Engineer: The target is a PaaI family thioesterase from Sphingomonas lacunae: MPPYARGLDVAIDGEMDGRAVLIMPWSKKVMGRPGFFHGGAITGLLELAGLVLLRDRLALEDPTARFKPINVTTSFMRGAVERDCRAVAQVERLGRNLANISAIAWQDSPDKPIASAQLAYRIRRGG

The starting nanobody, numbered sequentially along the chain: QVQLQESGGGLVQAGGSLRLSCAASGITNNFNTLAWYRQTPGKQRERIAIISLAGSTNYVDSVKGRFTISRDDAKNTMYLQMNSLIPEDTAVYYCNLLDLLTYPGEQFWGRGTQVTVSS

Computed backbone of the complex, before any changes:
């Protein structure tokens, strides 16, 4: 478990168009202000969704491929209340040396996201 | 500690079928990609089938249409259904788990199970 995702209790909850859906339950460990998740937990969920998607996608080609985050941009749209949060990621671009991944998180519907992220990764393939 | 154990290998006549199983233990989460590899003497280990976290599958041409990979995450078990076997399928078959949460992704291997297809 990456450091930013430790303590979030993230699990898999189905799939969406061939992409795993992640779920983060509410608990006091993820509380920000009373009644709400802290933003770091939501960011951690989005980043984990991107990481898992990219690694799973690259495994089809080369399970030893390495990648590192270059940039993460997070937009918060709604406060996340004391209910489960879900997230899914999508490949926007997958080149030889660069991947662009987007992720959304929601509680009620993916059409009403609580947050989104744009993630860029540098890829190094096995030699 | 993740450990993988294959079973279901053996001797079979050409045209026959076998079902391989791979039982995983020591798993703390289900964030993984699973695959079957095989190896004949003097050749490099070849990945023949892969199943993603979301259940998508991919096969090499030599087994496509004859072999089916599946996973049962509730039982921590992966399967390879092998139909219409030919002598060229004779090999040691290995299961493989790629941990999606480690960086770089850590791979685990089973000990292998022998499949022998007689003409």
């Amino acid at each position: 478990m990456p450091p930013y995702a430790r303590g979030l209790d993230v699990a898999i909850d189905g799939e969406m168009d061939g992409r795993a859906v992640l779920i983060m339950p509410w608990s006091k460990k993820v509380m920000g202000r009373p009644g709400f998740f802290h933003g770091g937990a939501i960011t951690g969920l989005l980043e984990l969704a991107g990481l898992v998607l990219l690694r799973d996608r690259l495994a089809l080609e080369d399970p030893t491929a390495r990648f590192k985050p270059i940039n993460v941009t997070t937009s918060f749209m709604r406060g996340a209340v004391e209910r489960d949060c879900r997230a899914v990621a999508q490949v926007e671009r997958l080149g030889r040396n660069l991947a662009n991944i987007s992720a959304i998180a929601w509680q009620d519907s993916p059409d009403k996201p609580i947050a989104s992220a744009q993630l860029a990764y540098r890829i190094r393939r096995g030699g | 500690q993740v450990q993988l154990q294959e079973s279901g290998g053996g001797l079979v006549q050409a045209g026959g079928s076998l079902r391989l199983s791979c039982a995983a233990s020591g798993i703390t989460n289900n964030f993984n990609t699973l695959a079957w590899y095989r190896q004949t003497p003097g050749k490099q280990r070849e990945r023949i089938a892969i199943i993603s976290l979301a259940g998508s599958t991919n096969y090499v041409d030599s087994v496509k249409g004859r072999f089916t990979i599946s996973r049962d995450d509730a039982k921590n078990t992966m399967y390879l259904q092998m139909n219409s076997l030919i002598p060229e399928d004779t090999a040691v078959y290995y299961c493989n788990l790629l941990d999606l949460l480690t960086y770089p992704g850590e791979q685990f291997w089973g000990r292998g199970t022998q499949v022998t297809v007689s003409s």

Analyst: Every structure and binding outcome here is a computer prediction, not a measurement.

Engineer: Round one is I50L+Y103F. Binder Ile50 rests against target Ala59 and Leu60, while Tyr103 touches target Phe67 and hydrogen-bonds to its backbone. Is predicted binding increased, decreased or unchanged?

Analyst: Essentially unchanged, so the starting design remains the template, our running best. Leu50 keeps both contacts. Phe103 loses the hydrogen bond but meets target Leu51, Arg55 and Phe67, which may compensate.

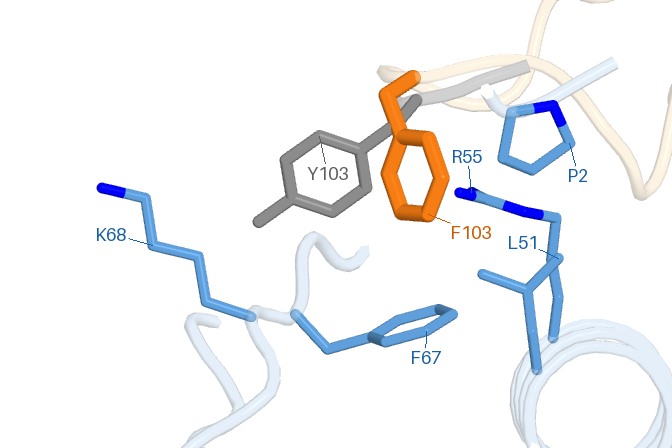
Y103F near target Leu51, Arg55 and Phe67, with the old side chain gray, the new one orange and target residues blue. Here and below, any dashes link polar atoms that lie close in one sampled model; a bond that most other predictions lack is treated as absent in the text.

Engineer: In the template, Thr33 hydrogen-bonds to target Asp56 and Leu101 touches target Met1. Does T33N+L101Y make the modelled binder stickier?

Analyst: No, it is predicted to be far less sticky. The complex has no reliable placement, so I cannot describe new contacts or tell which replacement is responsible.

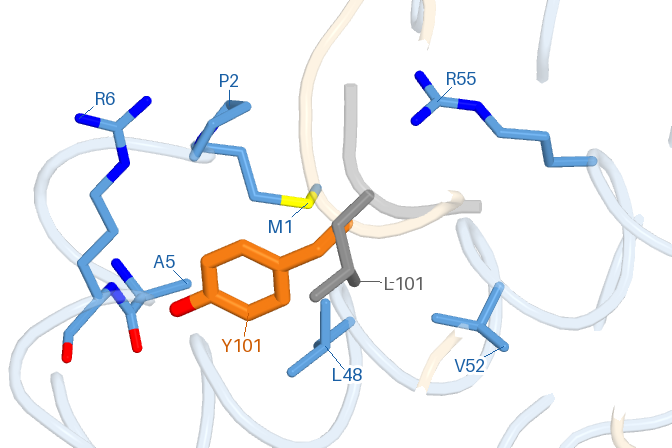
L101Y with target Met1, Leu48, Val52 and Arg55.

Engineer: L101Y+G105Q again replaces the leucine beside target Met1, along with a glycine that grazes target Arg55. Is predicted binding tighter or looser than the template's?

Analyst: Much looser. Tyr101 still touches Met1, and Gln105 lies against Arg55. Two large drops now share the tyrosine, suggesting that its ring fits poorly, though neither round isolates it.

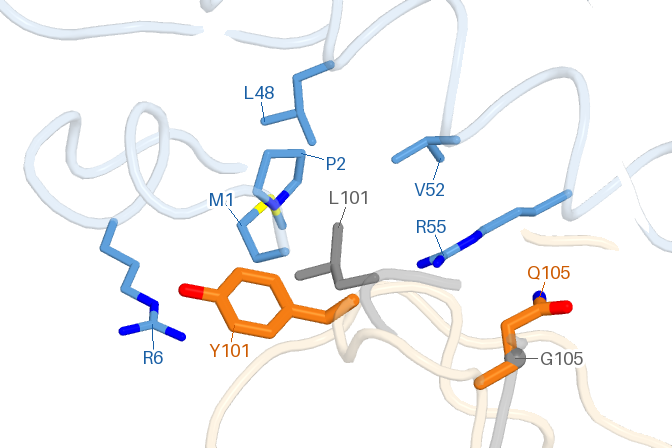
L101Y+G105Q near target Met1, Leu48 and Arg55.

Engineer: T33S+I50L+G105H: good or bad idea? The old residues bond to target Asp56, touch Ala59 and Leu60, and graze Arg55, respectively.

Analyst: Bad idea; predicted binding drops. Ser33 only brushes Asp56 and Ala59, while Leu50 keeps its contacts. His105 meets target Arg55 and Ala65 and hydrogen-bonds to the backbones of Pro63 and Ala65. Those additions bring no net benefit, and the cause of the drop is unclear.

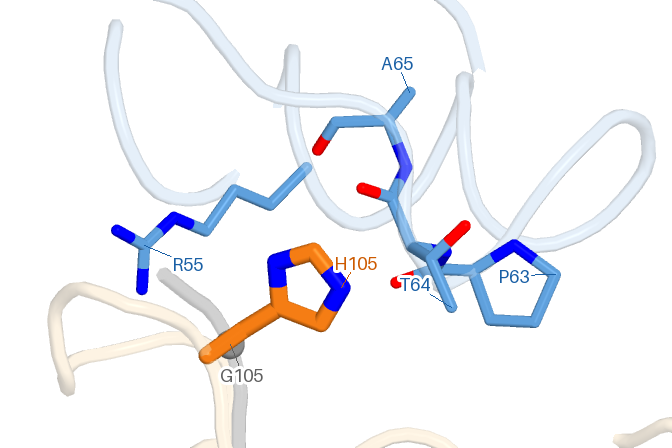
G105H beside target Arg55, Pro63 and Ala65.

Engineer: Binder Ser52 and Gly105 make only slight contact with target Asp56 and Arg55, respectively. How would you classify the effect of S52N+G105E?

Analyst: Predicted binding is about unchanged, and the template stays. Asn52 hydrogen-bonds to Asp56 and Glu105 rests against Arg55, while binder Ala54 loses target Arg19. The gains may be offset by that loss or by the cost of removing water from polar groups.

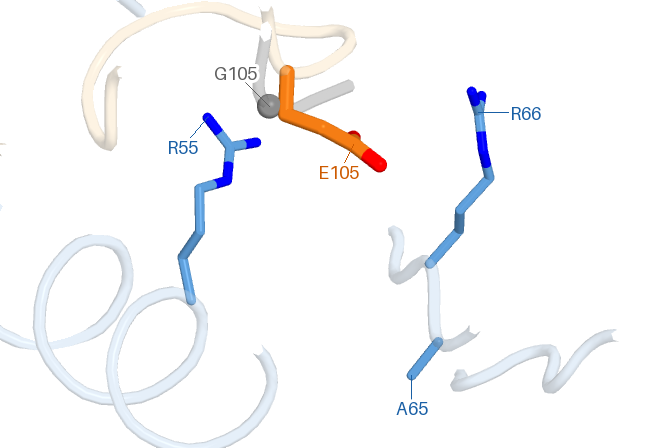
G105E with target Arg55, Ala65 and Arg66.

Engineer: Does I50F+L100K+Y103W make it stickier? Binder Ile50 touches target Ala59 and Leu60, and Tyr103 bonds to Phe67. Leu100 lies against target Arg55 and Asp56, with a backbone hydrogen bond to Arg55.

Analyst: No, far less sticky in the prediction, which finds no dependable arrangement of the pair. Larger rings could crowd the interface, and lysine could be repelled by Arg55, but these possibilities cannot be separated.

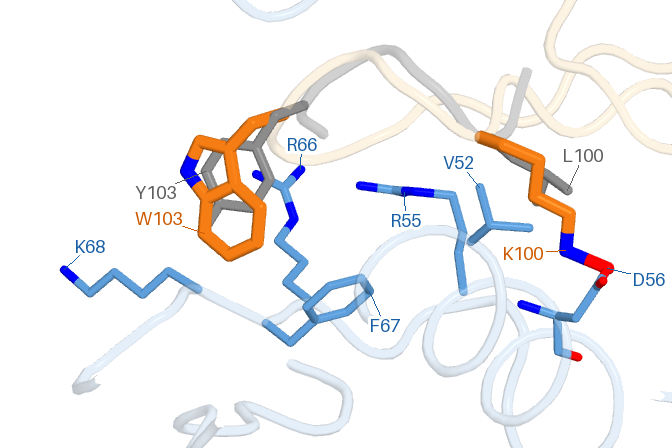
L100K+Y103W with target Arg55, Asp56 and Phe67.

Engineer: T33A+N58R replaces the binder threonine bonded to target Asp56 and an asparagine with no consistent contact. Tighter or looser?

Analyst: Tighter, by prediction, and this becomes the template. Ala33 only skims Asp56 and Ala59, while binder Arg58, Ser52 and Ser56 all reach target Leu60. Binder Ala54 trades target Gly18 and Arg19 for a backbone hydrogen bond to Asp56. Covering the hydrophobic Leu60 may be the benefit, and Thr33's hydrogen bond appears dispensable.

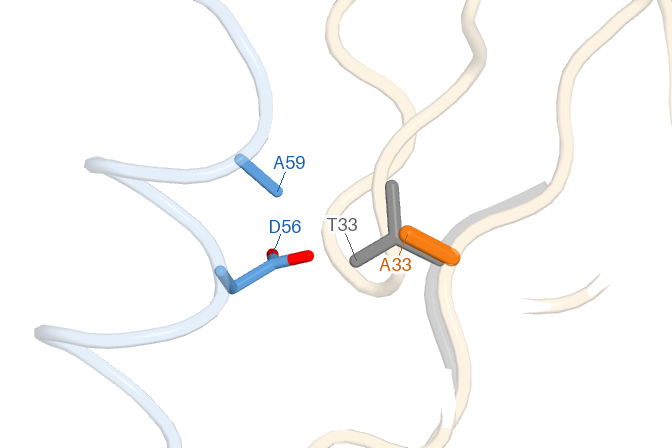
T33A beside target Asp56 and Ala59.

Engineer: Binder Ala54 now has that backbone bond to target Asp56, and Ser56 touches Leu60. Is A54L+S56E a good or bad idea?

Analyst: Good idea; predicted affinity rises, and both replacements join the template. Leu54 gives up the bond but spans target Gly18, Arg19 and Ala20, while Glu56 stays against Leu60. Binder Leu100 gains target Val52 and loses its backbone bond to Arg55, which binder Leu98 now touches. Leucine's longer nonpolar reach plausibly helps, although glutamate may contribute.

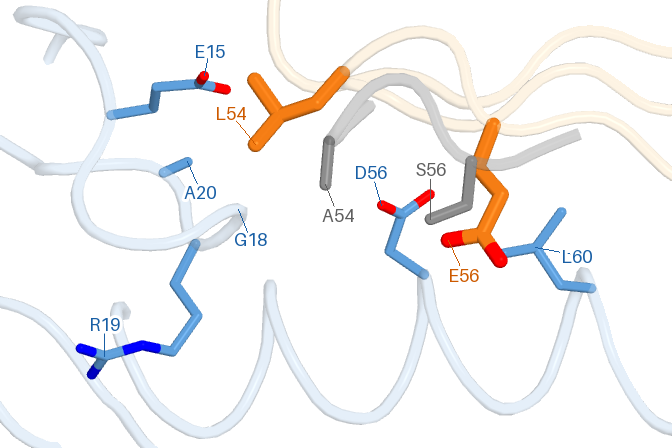
A54L+S56E near target Gly18, Arg19, Ala20 and Leu60.

Engineer: Classify L53V+L98W. Binder Leu53 touches target Ile12 and bonds through its backbone to Asp56; Leu98 leans on target Arg55.

Analyst: Predicted binding is greatly decreased. Val53 keeps the bond and touches Asp56 but loses Ile12. Trp98 meets Ala59 and Pro63 instead of Arg55, and binder Leu100 loses Val52. Valine may be too short, or tryptophan may displace the CDR3 loop.

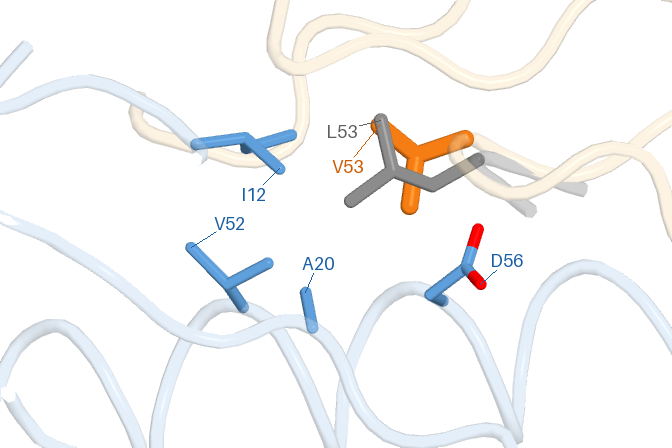
L53V near target Ile12, Ala20 and Asp56.

Engineer: The template's Leu54 covers target Gly18, Arg19 and Ala20, and its Arg58 touches Leu60. Is L54V+R58M stickier?

Analyst: No, it is predicted to be less sticky. Both new residues keep the same partners, while binder Leu101 gains target Leu48 and Leu100 loses Val52. These contacts do not clearly explain the decline.

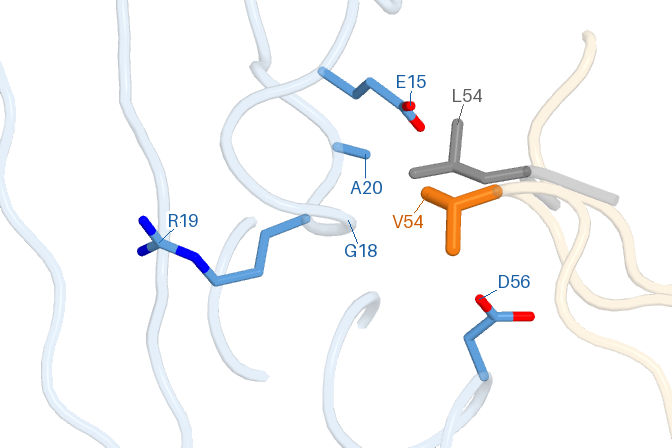
L54V beside target Gly18, Arg19 and Ala20.

Engineer: L53K+T57D replaces the binder leucine that meets target Ile12 and Asp56, and a threonine grazing Leu60. Tighter or looser?

Analyst: Far looser in the model. Lys53 scarcely reaches Asp56, and Asp57 has no lasting contact. Binder Ser52, Leu98 and Leu100 also lose target Leu60, Arg55 and Val52, respectively. A charge probably suits the nonpolar surface around Ile12 poorly, even with an acidic residue nearby, though Asp57 may share the blame.

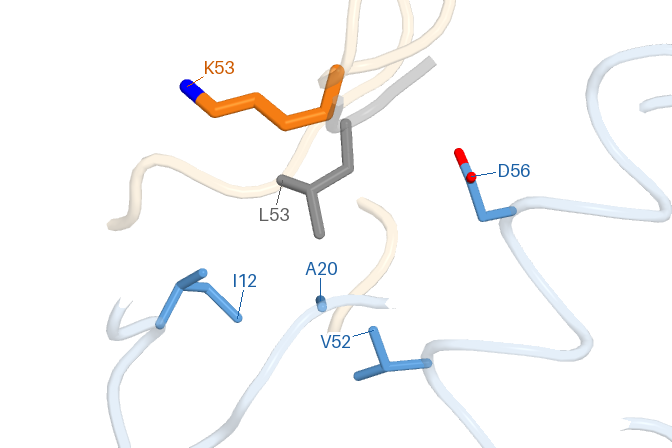
L53K with target Ile12, Val52 and Asp56.

Engineer: Binder Glu56 rests on target Leu60, and Leu98 on Arg55. E56L+L98V: good or bad idea?

Analyst: Bad idea; expected affinity falls. Leu56 retains Leu60, but Val98 makes no consistent contact. Binder Leu100 loses target Val52, while Leu101 gains Leu48. Shortening residue 98 may cost useful reach, and a greasier residue 56 does not rescue the pair.

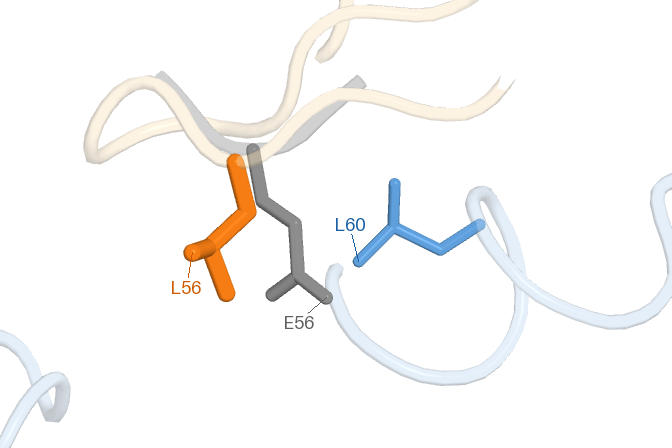
E56L beside target Leu60.

Engineer: Classify L54S+T57V+L100H. Binder Leu54 covers target Gly18 through Ala20, Thr57 grazes Leu60, and Leu100 touches Val52, Arg55 and Asp56.

Analyst: Predicted binding is decreased. Ser54 hydrogen-bonds to Gly18's backbone and, through its own backbone, to Asp56, but loses Arg19 and Ala20. Val57 has no regular partner. His100 keeps the leucine's neighbors and bonds to Asp56, as binder Ser52 now does. The extra hydrogen bonds apparently cannot make up for two leucines' nonpolar surface.

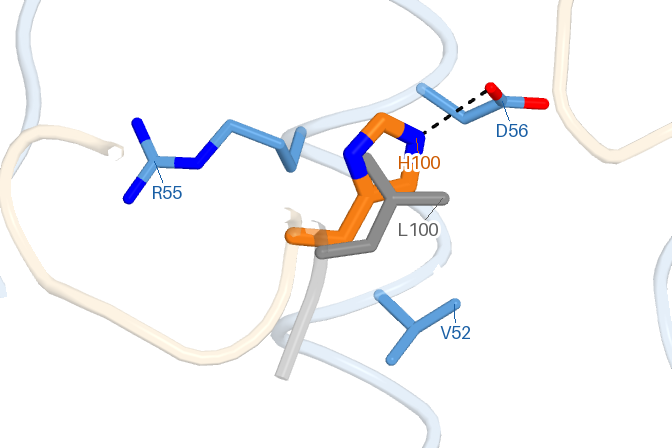
L100H with target Val52, Arg55 and Asp56.

Engineer: Does N30K+S52A+T102N make it stickier? Binder Asn30 brushes target Ile12, Ser52 touches Leu60, and Thr102 bonds through its backbone to Arg55.

Analyst: Yes, stickier by prediction, and all three enter the template. Each keeps its predecessor's contact. Elsewhere, the backbones of binder Asp99 and Leu100 gain bonds to Arg55, and Leu101 reaches target Val10. Binder Pro104 loses its bond to Arg55, and Tyr103 stops resting on Phe67. CDR3 may settle better around Arg55, but no single replacement can take the credit.

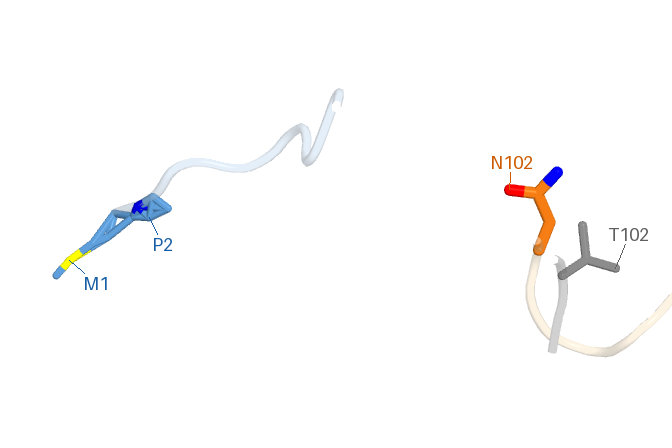
T102N near target Met1 and Pro2.

Engineer: Binder Leu53 meets target Ile12 and Asp56, Leu101 now touches Val10 and Leu48, and Asn102 bonds to Arg55. Is L53Y+L101R+N102T tighter or looser?

Analyst: Much looser, as predicted. Tyr53 contacts Ile12, Ala20, Val52 and Asp56 but loses its backbone bond. Arg101 keeps Leu48 and trades Val10 for target Met1, including a bond between backbones. Thr102 still bonds to Arg55 and binder Pro104 resumes doing so, but Asp99 and Leu100 stop. A charge on this hydrophobic patch, or crowding by tyrosine, could be responsible.

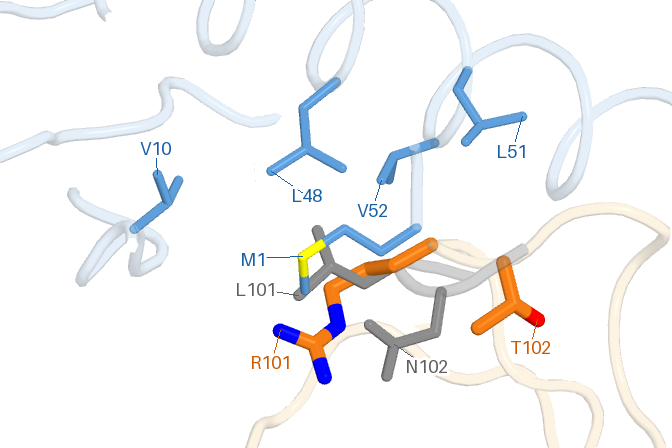
L101R+N102T near target Met1, Val10 and Leu48.

Engineer: L54I+D99N+L101G: good or bad idea? Binder Leu54 now covers target Glu15 as well as Gly18 through Ala20, Asp99's backbone bonds to Arg55, and Leu101 touches Val10 and Leu48.

Analyst: Bad idea; predicted binding drops sharply. Ile54 keeps all its partners, but Asn99 loses the bond, and Gly101 only skims target Pro2, Leu48, Leu51 and Val52. Removing that leucine probably leaves hydrophobic surface poorly covered and loosens the loop, though the other replacements may matter too.

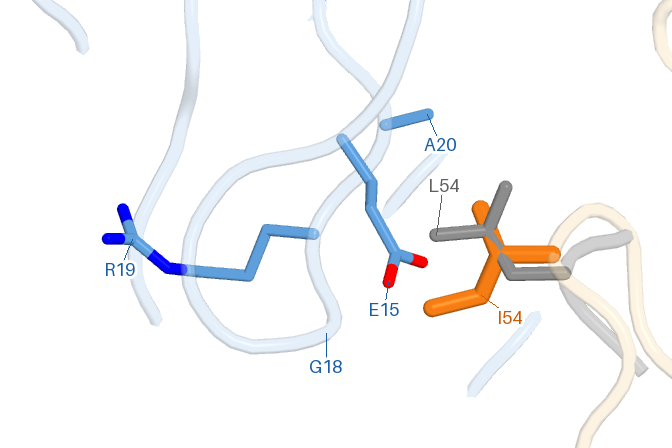
L54I beside target Glu15, Gly18, Arg19 and Ala20.

Engineer: Classify L54Y+R58S, which replaces that same binder Leu54 and the arginine lying against target Leu60.

Analyst: Predicted binding is greatly decreased. Tyr54 loses Glu15 and Gly18, keeps Arg19 and Ala20, and adds the target's own Leu53 and a backbone bond to Asp56. Ser58 hardly reaches Leu60. Binder Leu98 and Asp99 lose Arg55, while Leu101 trades Val10 for Met1. The ring may shift the binder as serine uncovers Leu60.

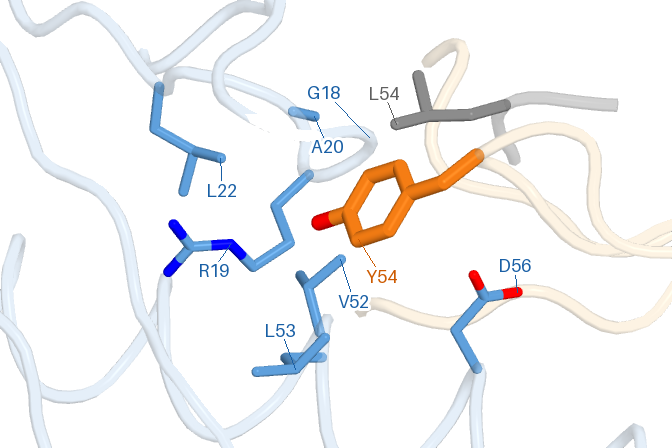
L54Y with target Arg19, Ala20, Leu53 and Asp56.

Engineer: Which design is best overall?

Analyst: The template from round fourteen, carrying N30K+T33A+S52A+A54L+S56E+N58R+T102N. It is predicted to bind far better than the start, with a confidently modelled interface: QVQLQESGGGLVQAGGSLRLSCAASGITNKFNALAWYRQTPGKQRERIAIIALLGETRYVDSVKGRFTISRDDAKNTMYLQMNSLIPEDTAVYYCNLLDLLNYPGEQFWGRGTQVTVSS

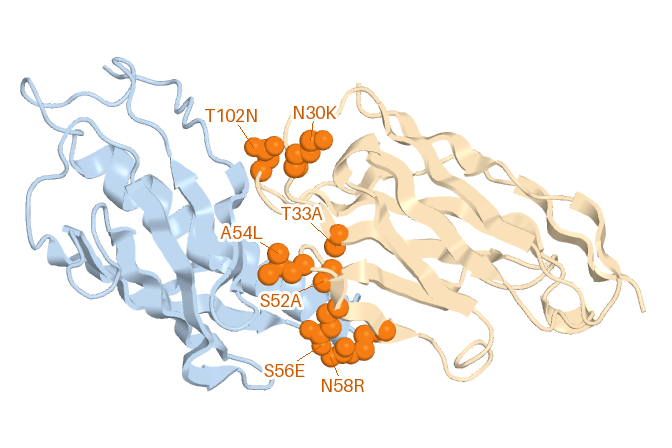
The final complex, with the target pale blue, the binder pale orange and side chains that differ from the start as orange spheres.

Engineer: What does this target want from a binder?

Analyst: The predictions favor well-fitted nonpolar side chains, supported by backbone hydrogen bonds. Binder Phe31, never varied, covers target Val10, Ala11, Ile12, Leu22 and Val52. In CDR2, leucine is favored at 53 against target Ile12, with its backbone bonded to Asp56, and at 54 across Glu15 and Gly18 through Ala20.

Target Leu60 is surrounded by binder Ile50, Ala52, Glu56 and Arg58, so long charged side chains can serve there alongside nonpolar ones. Framework Arg47 bonds to the backbones of target Ala59 and Leu60, and a small alanine is enough at binder position 33.

In CDR3, the predictions favor leucines at 98, 100 and 101, together covering target Arg55, Val52, Val10 and Leu48, with the backbones of 99, 100 and 102 bonded to Arg55. They disfavor shrinking the leucines at 53, 54, 98 and 101, or swapping interface leucines for rings or charges, and added side-chain hydrogen bonds brought no predicted gain. Since replacements always came in groups, these preferences are inferences from combinations.